Interface mutations in a nanobody designed against a GNAT family acetyltransferase

The target is a protein from the Terrabacteria group, annotated as a GNAT family acetyltransferase. The site combines the face of a helix, a neighbouring strand and the loops around them, and the binder is a nanobody (VHH) of 123 residues. All structures and outcomes here are computed predictions, and none has been checked by experiment.

Target sequence: MHTIAVSACLLGVPCRYDGGSKPNEEVIRFLERHECEVIRICPEVMGGLSIPHPANEIQVREGKRVVCDIEGNDNTDAFEKGARIACERACEKGCTHAILKAKSPSCGVGKIYDGTFSGTLIPGDGVAADLLRTQGIALATEETFKDLFGSDFELDQ

Starting nanobody sequence: EVQLLESGGGEVQPGGSLRLSCAASGFTVSGYYMSWYRQAPGKQREWVSTIYTDGSTNYAESVKGRFTISRDNAKNTLYLQMSSLRAEDTAVYYCARSNVGNYSETFRLKLVWGQGTLVTVKP

Residues are numbered sequentially along each chain, without an antibody scheme, and all mutations are in the binder. In the starting design, CDR3 runs along the target strand, with the backbones of binder E105, F107 and L109 hydrogen bonded to those of target R40, V38 and C36, respectively. On the helix, binder W47 and Y52 hydrogen bond to target E25, and binder Y37 and S98 to target E32.

The first mutant combines Y52V and N58Y in CDR2 with L109Y in CDR3, and it ranks far worse than the start. Originally, Y52 touches target P23 as well as E25, N58 only grazes E25, and L109 lies against target L31 and E32. The mutant cannot be placed reliably on the target, so its contacts are unknown and no single mutation can be blamed. The start remains the running best.

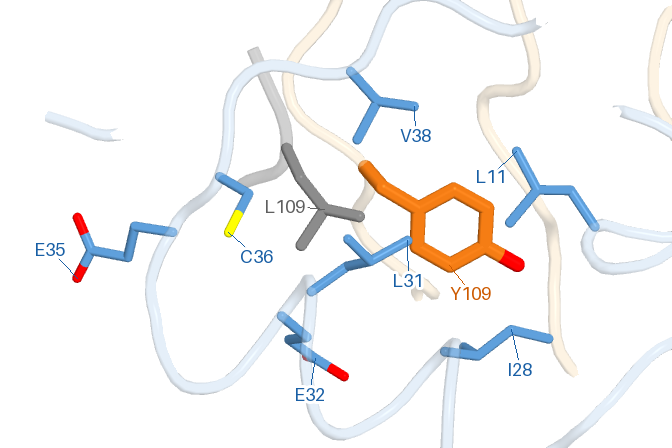
L109Y beside target L31, E32, C36 and V38, with the old side chain in gray, the new one in orange and target residues in blue. The close-ups each come from a single predicted structure, whose polar contacts are dashed; the text follows the consensus of the predictions, so the two can differ.

N58H, T106G and F107W together are predicted to bind much more weakly than the start. T106 normally rests on target E37 and I39, and F107 on target V38. No dependable pose emerges for the mutant. Glycine may loosen the paired strand, or tryptophan may crowd it, but the two effects cannot be told apart from each other or from N58H.

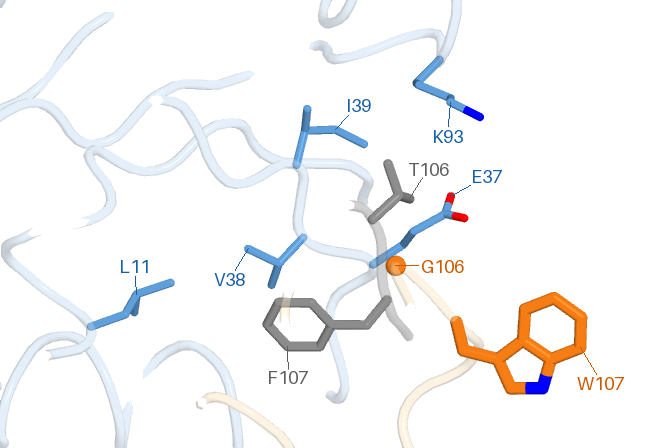
F107W and T106G, laid onto the earlier design's pose, near target L11, E37, V38 and I39.

V100W, alone in CDR3, is far inferior by the score. The valine sits against target L11 and I28, whereas the tryptophan mutant has no well-defined position on the target. The large indole ring probably exceeds the room available on this hydrophobic patch.

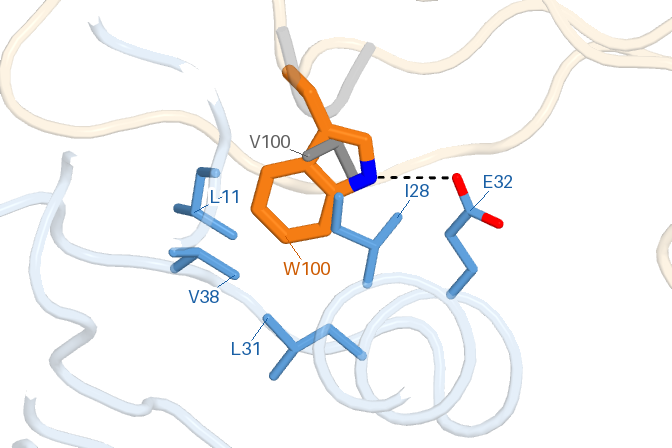
V100W among target L11, I28, L31, E32 and V38.

With F107I, the modelled interaction gets much stronger, and this mutant becomes the running best. Isoleucine keeps the backbone hydrogen bond to target V38 but gives up the ring's packing on that residue. Elsewhere, binder R108 gains a salt bridge to target E35, and binder Y37 loses its hydrogen bond to target E32. The loop may settle differently, though these contacts do not readily explain so large a gain.

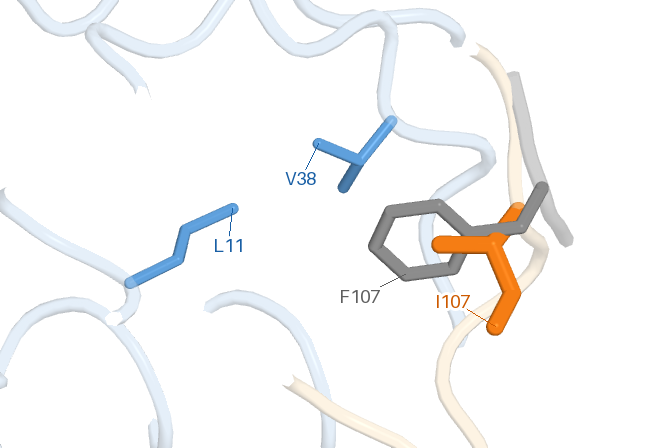
F107I next to target L11 and V38.

L109M, added to F107I, is predicted to bind more tightly and is carried forward. Leucine touches target L31, E32 and V38. Methionine keeps these contacts and the backbone bond to target C36, and its side chain also reaches target I28 and C36, while binder I107 now meets target R40. A longer, unbranched side chain appears to fill the space between helix and strand more completely.

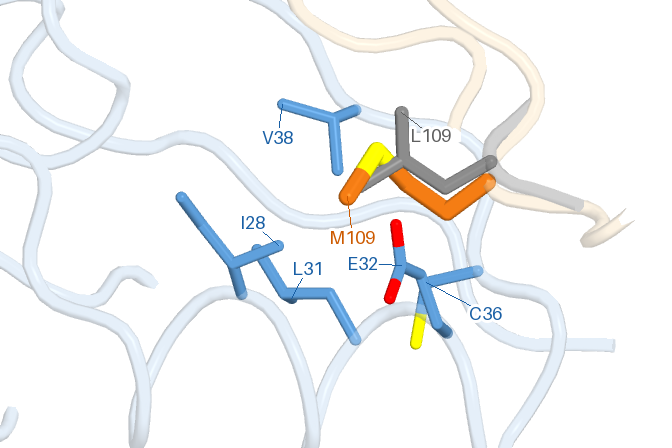
L109M among target I28, L31, E32, C36 and V38.

The combination of N58D, I107L and M109D ranks far worse than the running best, and no reliable complex is obtained. It alters the residue lying on target R40 and replaces the well-packed methionine with a short carboxylate. A negative charge among hydrophobic residues and beside target E32 is a plausible cause, although M109D is not tested alone.

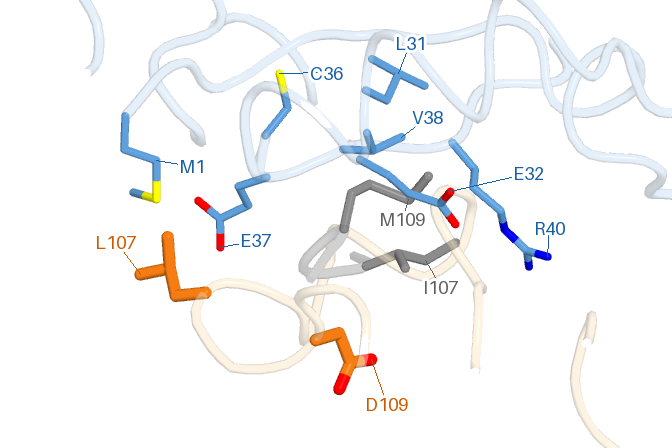
I107L and M109D, laid onto the earlier design's pose, near target L31, E32, C36, V38 and R40.

A mutant carrying Y52N, S98M and R108F is predicted to bind far worse. All three original side chains engage target glutamates: Y52 hydrogen bonds to E25, S98 hydrogen bonds to E32, and R108 forms a salt bridge with E35 while lying against target M1. The mutant's pose is uncertain. Disturbing several polar contacts at once may be responsible, but their shares are unknown.

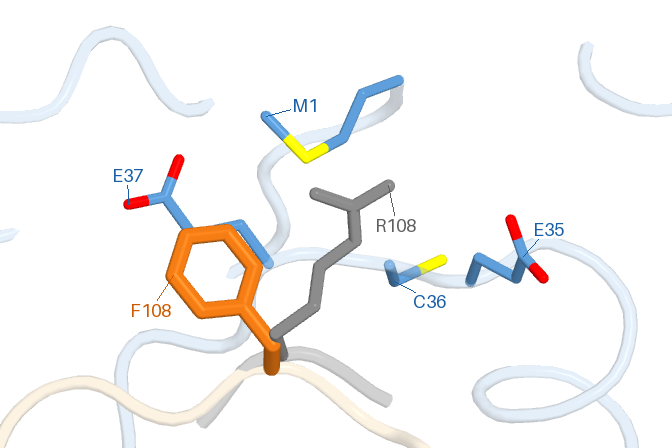
R108F near target M1, E35, C36 and E37.

L111H, near the end of CDR3, is inferior by the score. Leucine leans on target E32, and histidine keeps that contact while adding a hydrogen bond to it. The extra bond brings no net benefit, perhaps because a nonpolar side chain is a better cover for the aliphatic part of the glutamate.

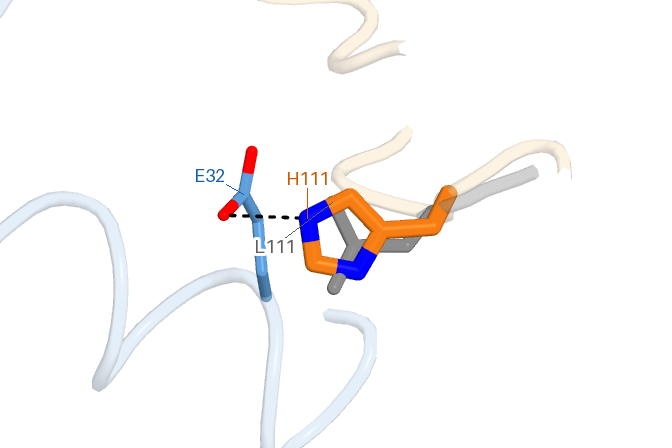
L111H beside target E32.

N58D on its own leaves the ranking essentially unchanged and is not retained. Asparagine scarcely reaches target E25, and aspartate only brushes target K22, P23 and E25. A hydrogen bond from binder T50 to target E25 disappears without evident cost. Position 58 seems to be peripheral in this design.

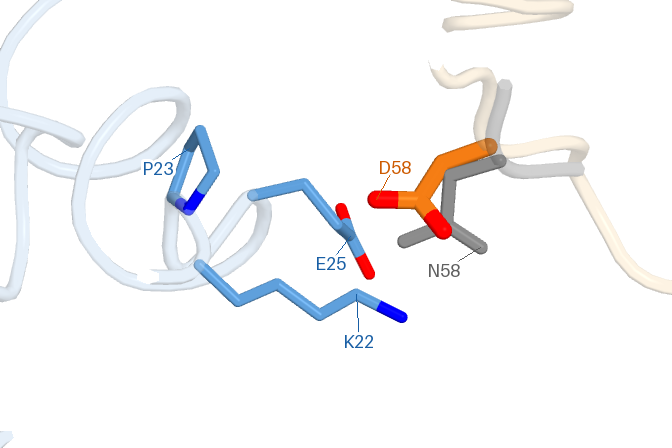
N58D near target K22, P23 and E25.

When N58D is joined by V100L and I107Y, the mutant is superior by the score, and all three mutations enter the running best. L100 spans target L11 and I28, where valine in the preceding design reaches only L11. Y107 keeps the backbone bond to target V38 and extends its packing from target R40 to L11 and V38. D58 now rests against target E25, which loses its hydrogen bonds from binder W47, T50 and Y52. Since N58D alone is neutral, fuller packing around target L11 is the likelier source of the gain, though the credit cannot be divided between positions 100 and 107.

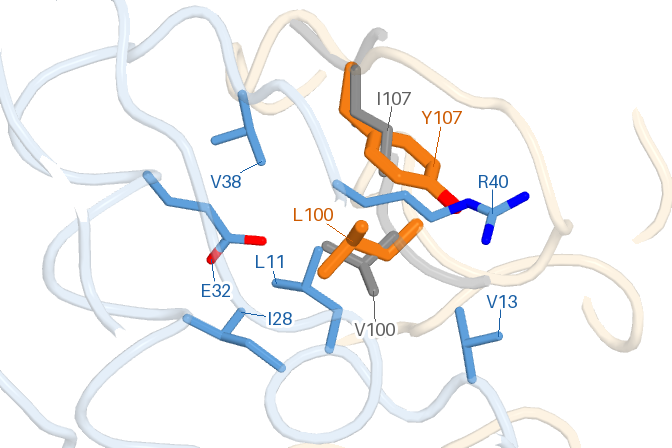
I107Y and V100L among target L11, V13, I28, V38 and R40.

Y103H in CDR3 ranks about level with the new running best and is not kept. The tyrosine ring lies on target V13 and P14. Histidine loses this packing, and binder Y107 loses its contact with target R40, but the backbone hydrogen bond from position 103 to R40 persists. The ring contacts therefore appear to add little.

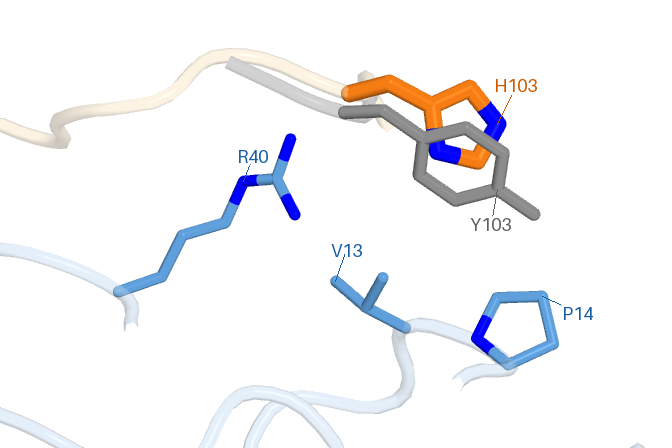
Y103H near target V13, P14 and R40.

With Y33R in CDR1, plus Y103F and Y107F, the modelled interaction gets weaker. Y33 hydrogen bonds to the backbone of target L11 and touches target P23 and I28. Arginine retains only the I28 contact but forms salt bridges to target E25 and E32. Both phenylalanines keep their backbone bonds, yet F103 leaves target V13 and P14, and F107 leaves target L11. Binder W47 and T50 regain hydrogen bonds to target E25. The added polar contacts apparently fail to offset the losses, including those around L11, although no one mutation is isolated.

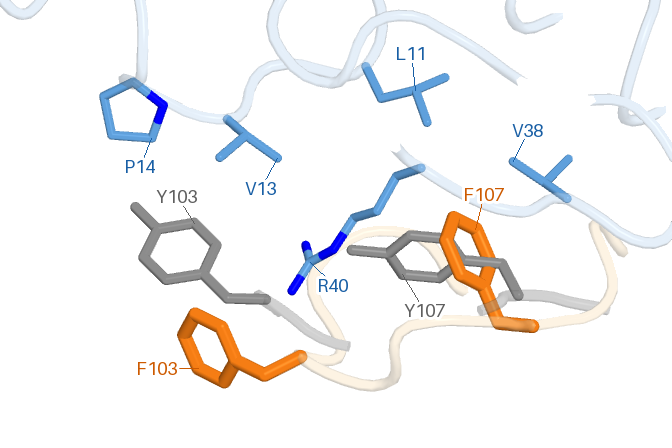
Y107F and Y103F among target L11, V13, P14, V38 and R40.

M109L, a return to the starting residue, is predicted to bind much more weakly. Methionine in the running best contacts target L31, E32, C36 and V38, and with leucine the nanobody has no trustworthy pose. This agrees with the earlier preference for methionine, and the larger difference suggests that the choice matters more alongside the later mutations.

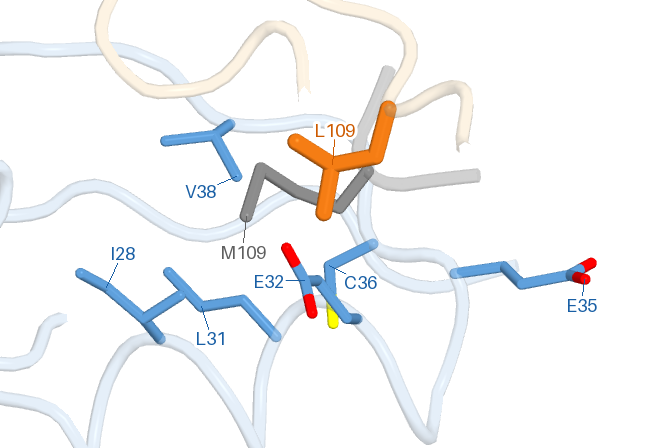
M109L among target I28, L31, E32, C36 and V38.

Y52L ranks worse than the running best. Leucine still touches target P23, as tyrosine does, but binder Y33 loses its packing on target P23 and I28, while binder Y37 regains a hydrogen bond to target E32. The aromatic ring at position 52 may help by holding Y33 in place.

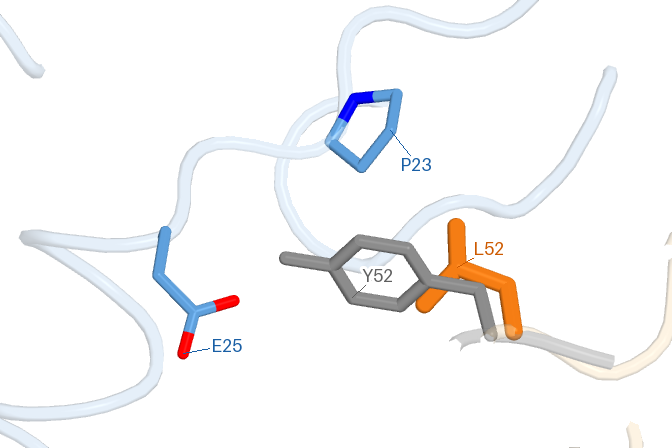
Y52L beside target P23 and E25.

Y103Q makes no appreciable difference to the score, so tyrosine stays. Like histidine, glutamine preserves the backbone bond to target R40 and gives up target V13 and P14. Binder Y107 again loses its packing on R40, and binder M109 picks up target E35. This supports the view that position 103 contributes mainly through its backbone.

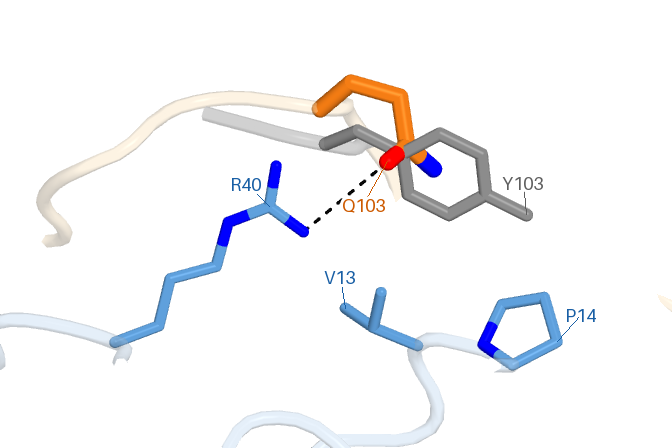
Y103Q near target V13, P14 and R40.

The CDR3 mutant with S98D, E105D and Y107F is far inferior by the score. S98 hydrogen bonds to target E32, whereas aspartate puts a negative charge close to that carboxylate. D105 keeps the backbone bond to target R40 and the salt bridge to target R89, and adds a salt bridge to R40. F107 stays on target V38 but loses target L11 and R40. Repulsion at position 98 is a likely cause, with reduced packing at 107 possibly adding to it.

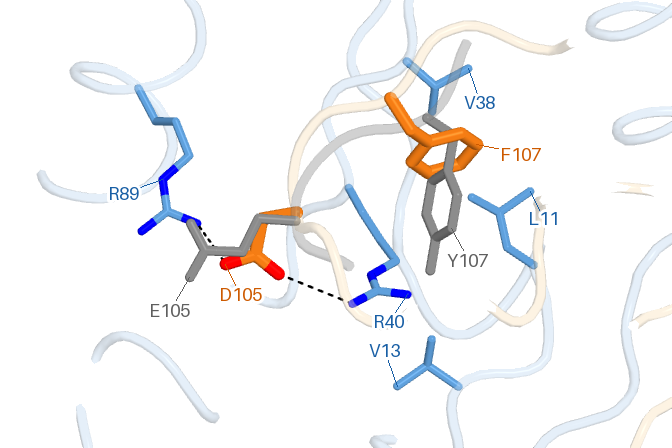
Y107F and E105D among target L11, V38, R40 and R89.

E105D alone is predicted to bind about as well as the running best and is not adopted. Aspartate again preserves the glutamate's contacts and adds the salt bridge to target R40, and binder T106 gains contact with target E37. Either acid seems to suit this basic patch, which points to S98D, Y107F or both as the source of the preceding loss.

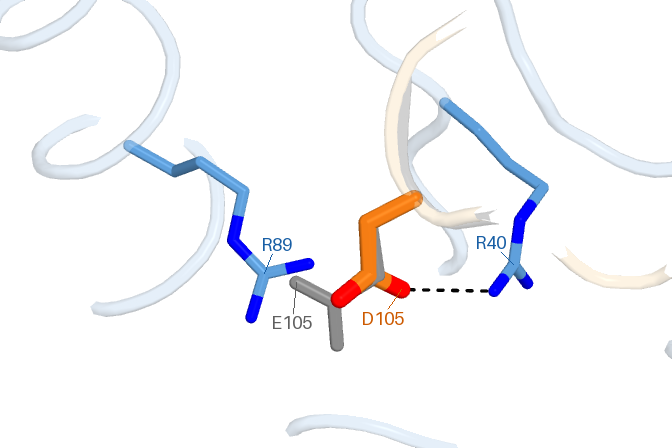
E105D beside target R40 and R89.

L111T ranks far worse than the running best. The leucine that covers target E32 becomes a shorter, more polar residue, and the mutant cannot be positioned with confidence. Together with L111H, this suggests that nonpolar bulk matters here more than the modest contact would imply.

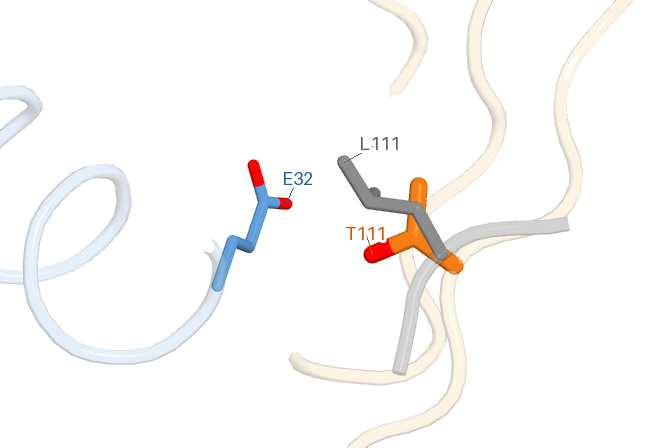
L111T beside target E32.

The best design overall carries N58D, V100L, F107Y and L109M relative to the start, with position 107 passing through isoleucine on the way. It is predicted to bind far better than the starting nanobody, and its interface is modelled with confidence.

Final nanobody sequence: EVQLLESGGGEVQPGGSLRLSCAASGFTVSGYYMSWYRQAPGKQREWVSTIYTDGSTDYAESVKGRFTISRDNAKNTLYLQMSSLRAEDTAVYYCARSNLGNYSETYRMKLVWGQGTLVTVKP

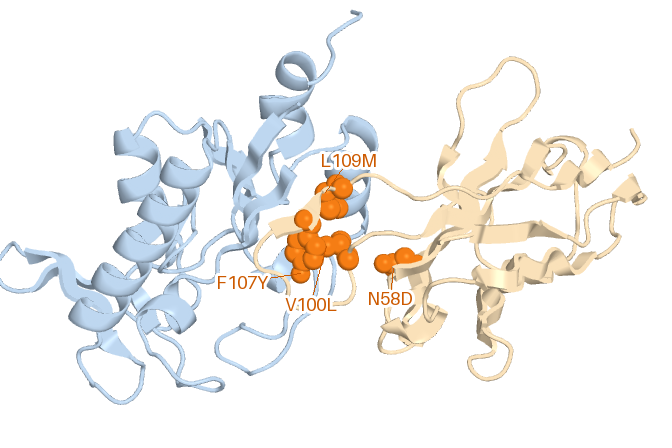
The whole final complex, with the target in pale blue, the binder in pale orange and the side chains that differ from the start as orange spheres.

Against this target, the predictions favor a CDR3 whose backbone pairs with target R40, V38 and C36 through binder positions 105, 107 and 109, and whose side chains fill the hydrophobic surface between strand and helix. Methionine at 109 is the best-supported choice, outranking leucine in two backgrounds. At 107, isoleucine is strongly preferred to phenylalanine, and tyrosine ranks higher still when accompanied by L100 and D58, with Y107 and L100 both covering target L11. Position 100 suits a medium-sized aliphatic residue.

Around this core, the predictions favor keeping binder Y33 and Y52 by target P23, leucine at 111 and the small, neutral serine at 98 against target E32, and either acid at 105 facing target R89. Positions 58 and 103 tolerate the single mutations tried. The predictions count against tryptophan at 100, leucine at 52 and polar residues at 111 and, on the weaker evidence of combined mutations, against aspartate at 98 or 109. An added hydrogen bond or salt bridge does not by itself ensure a better-ranked design.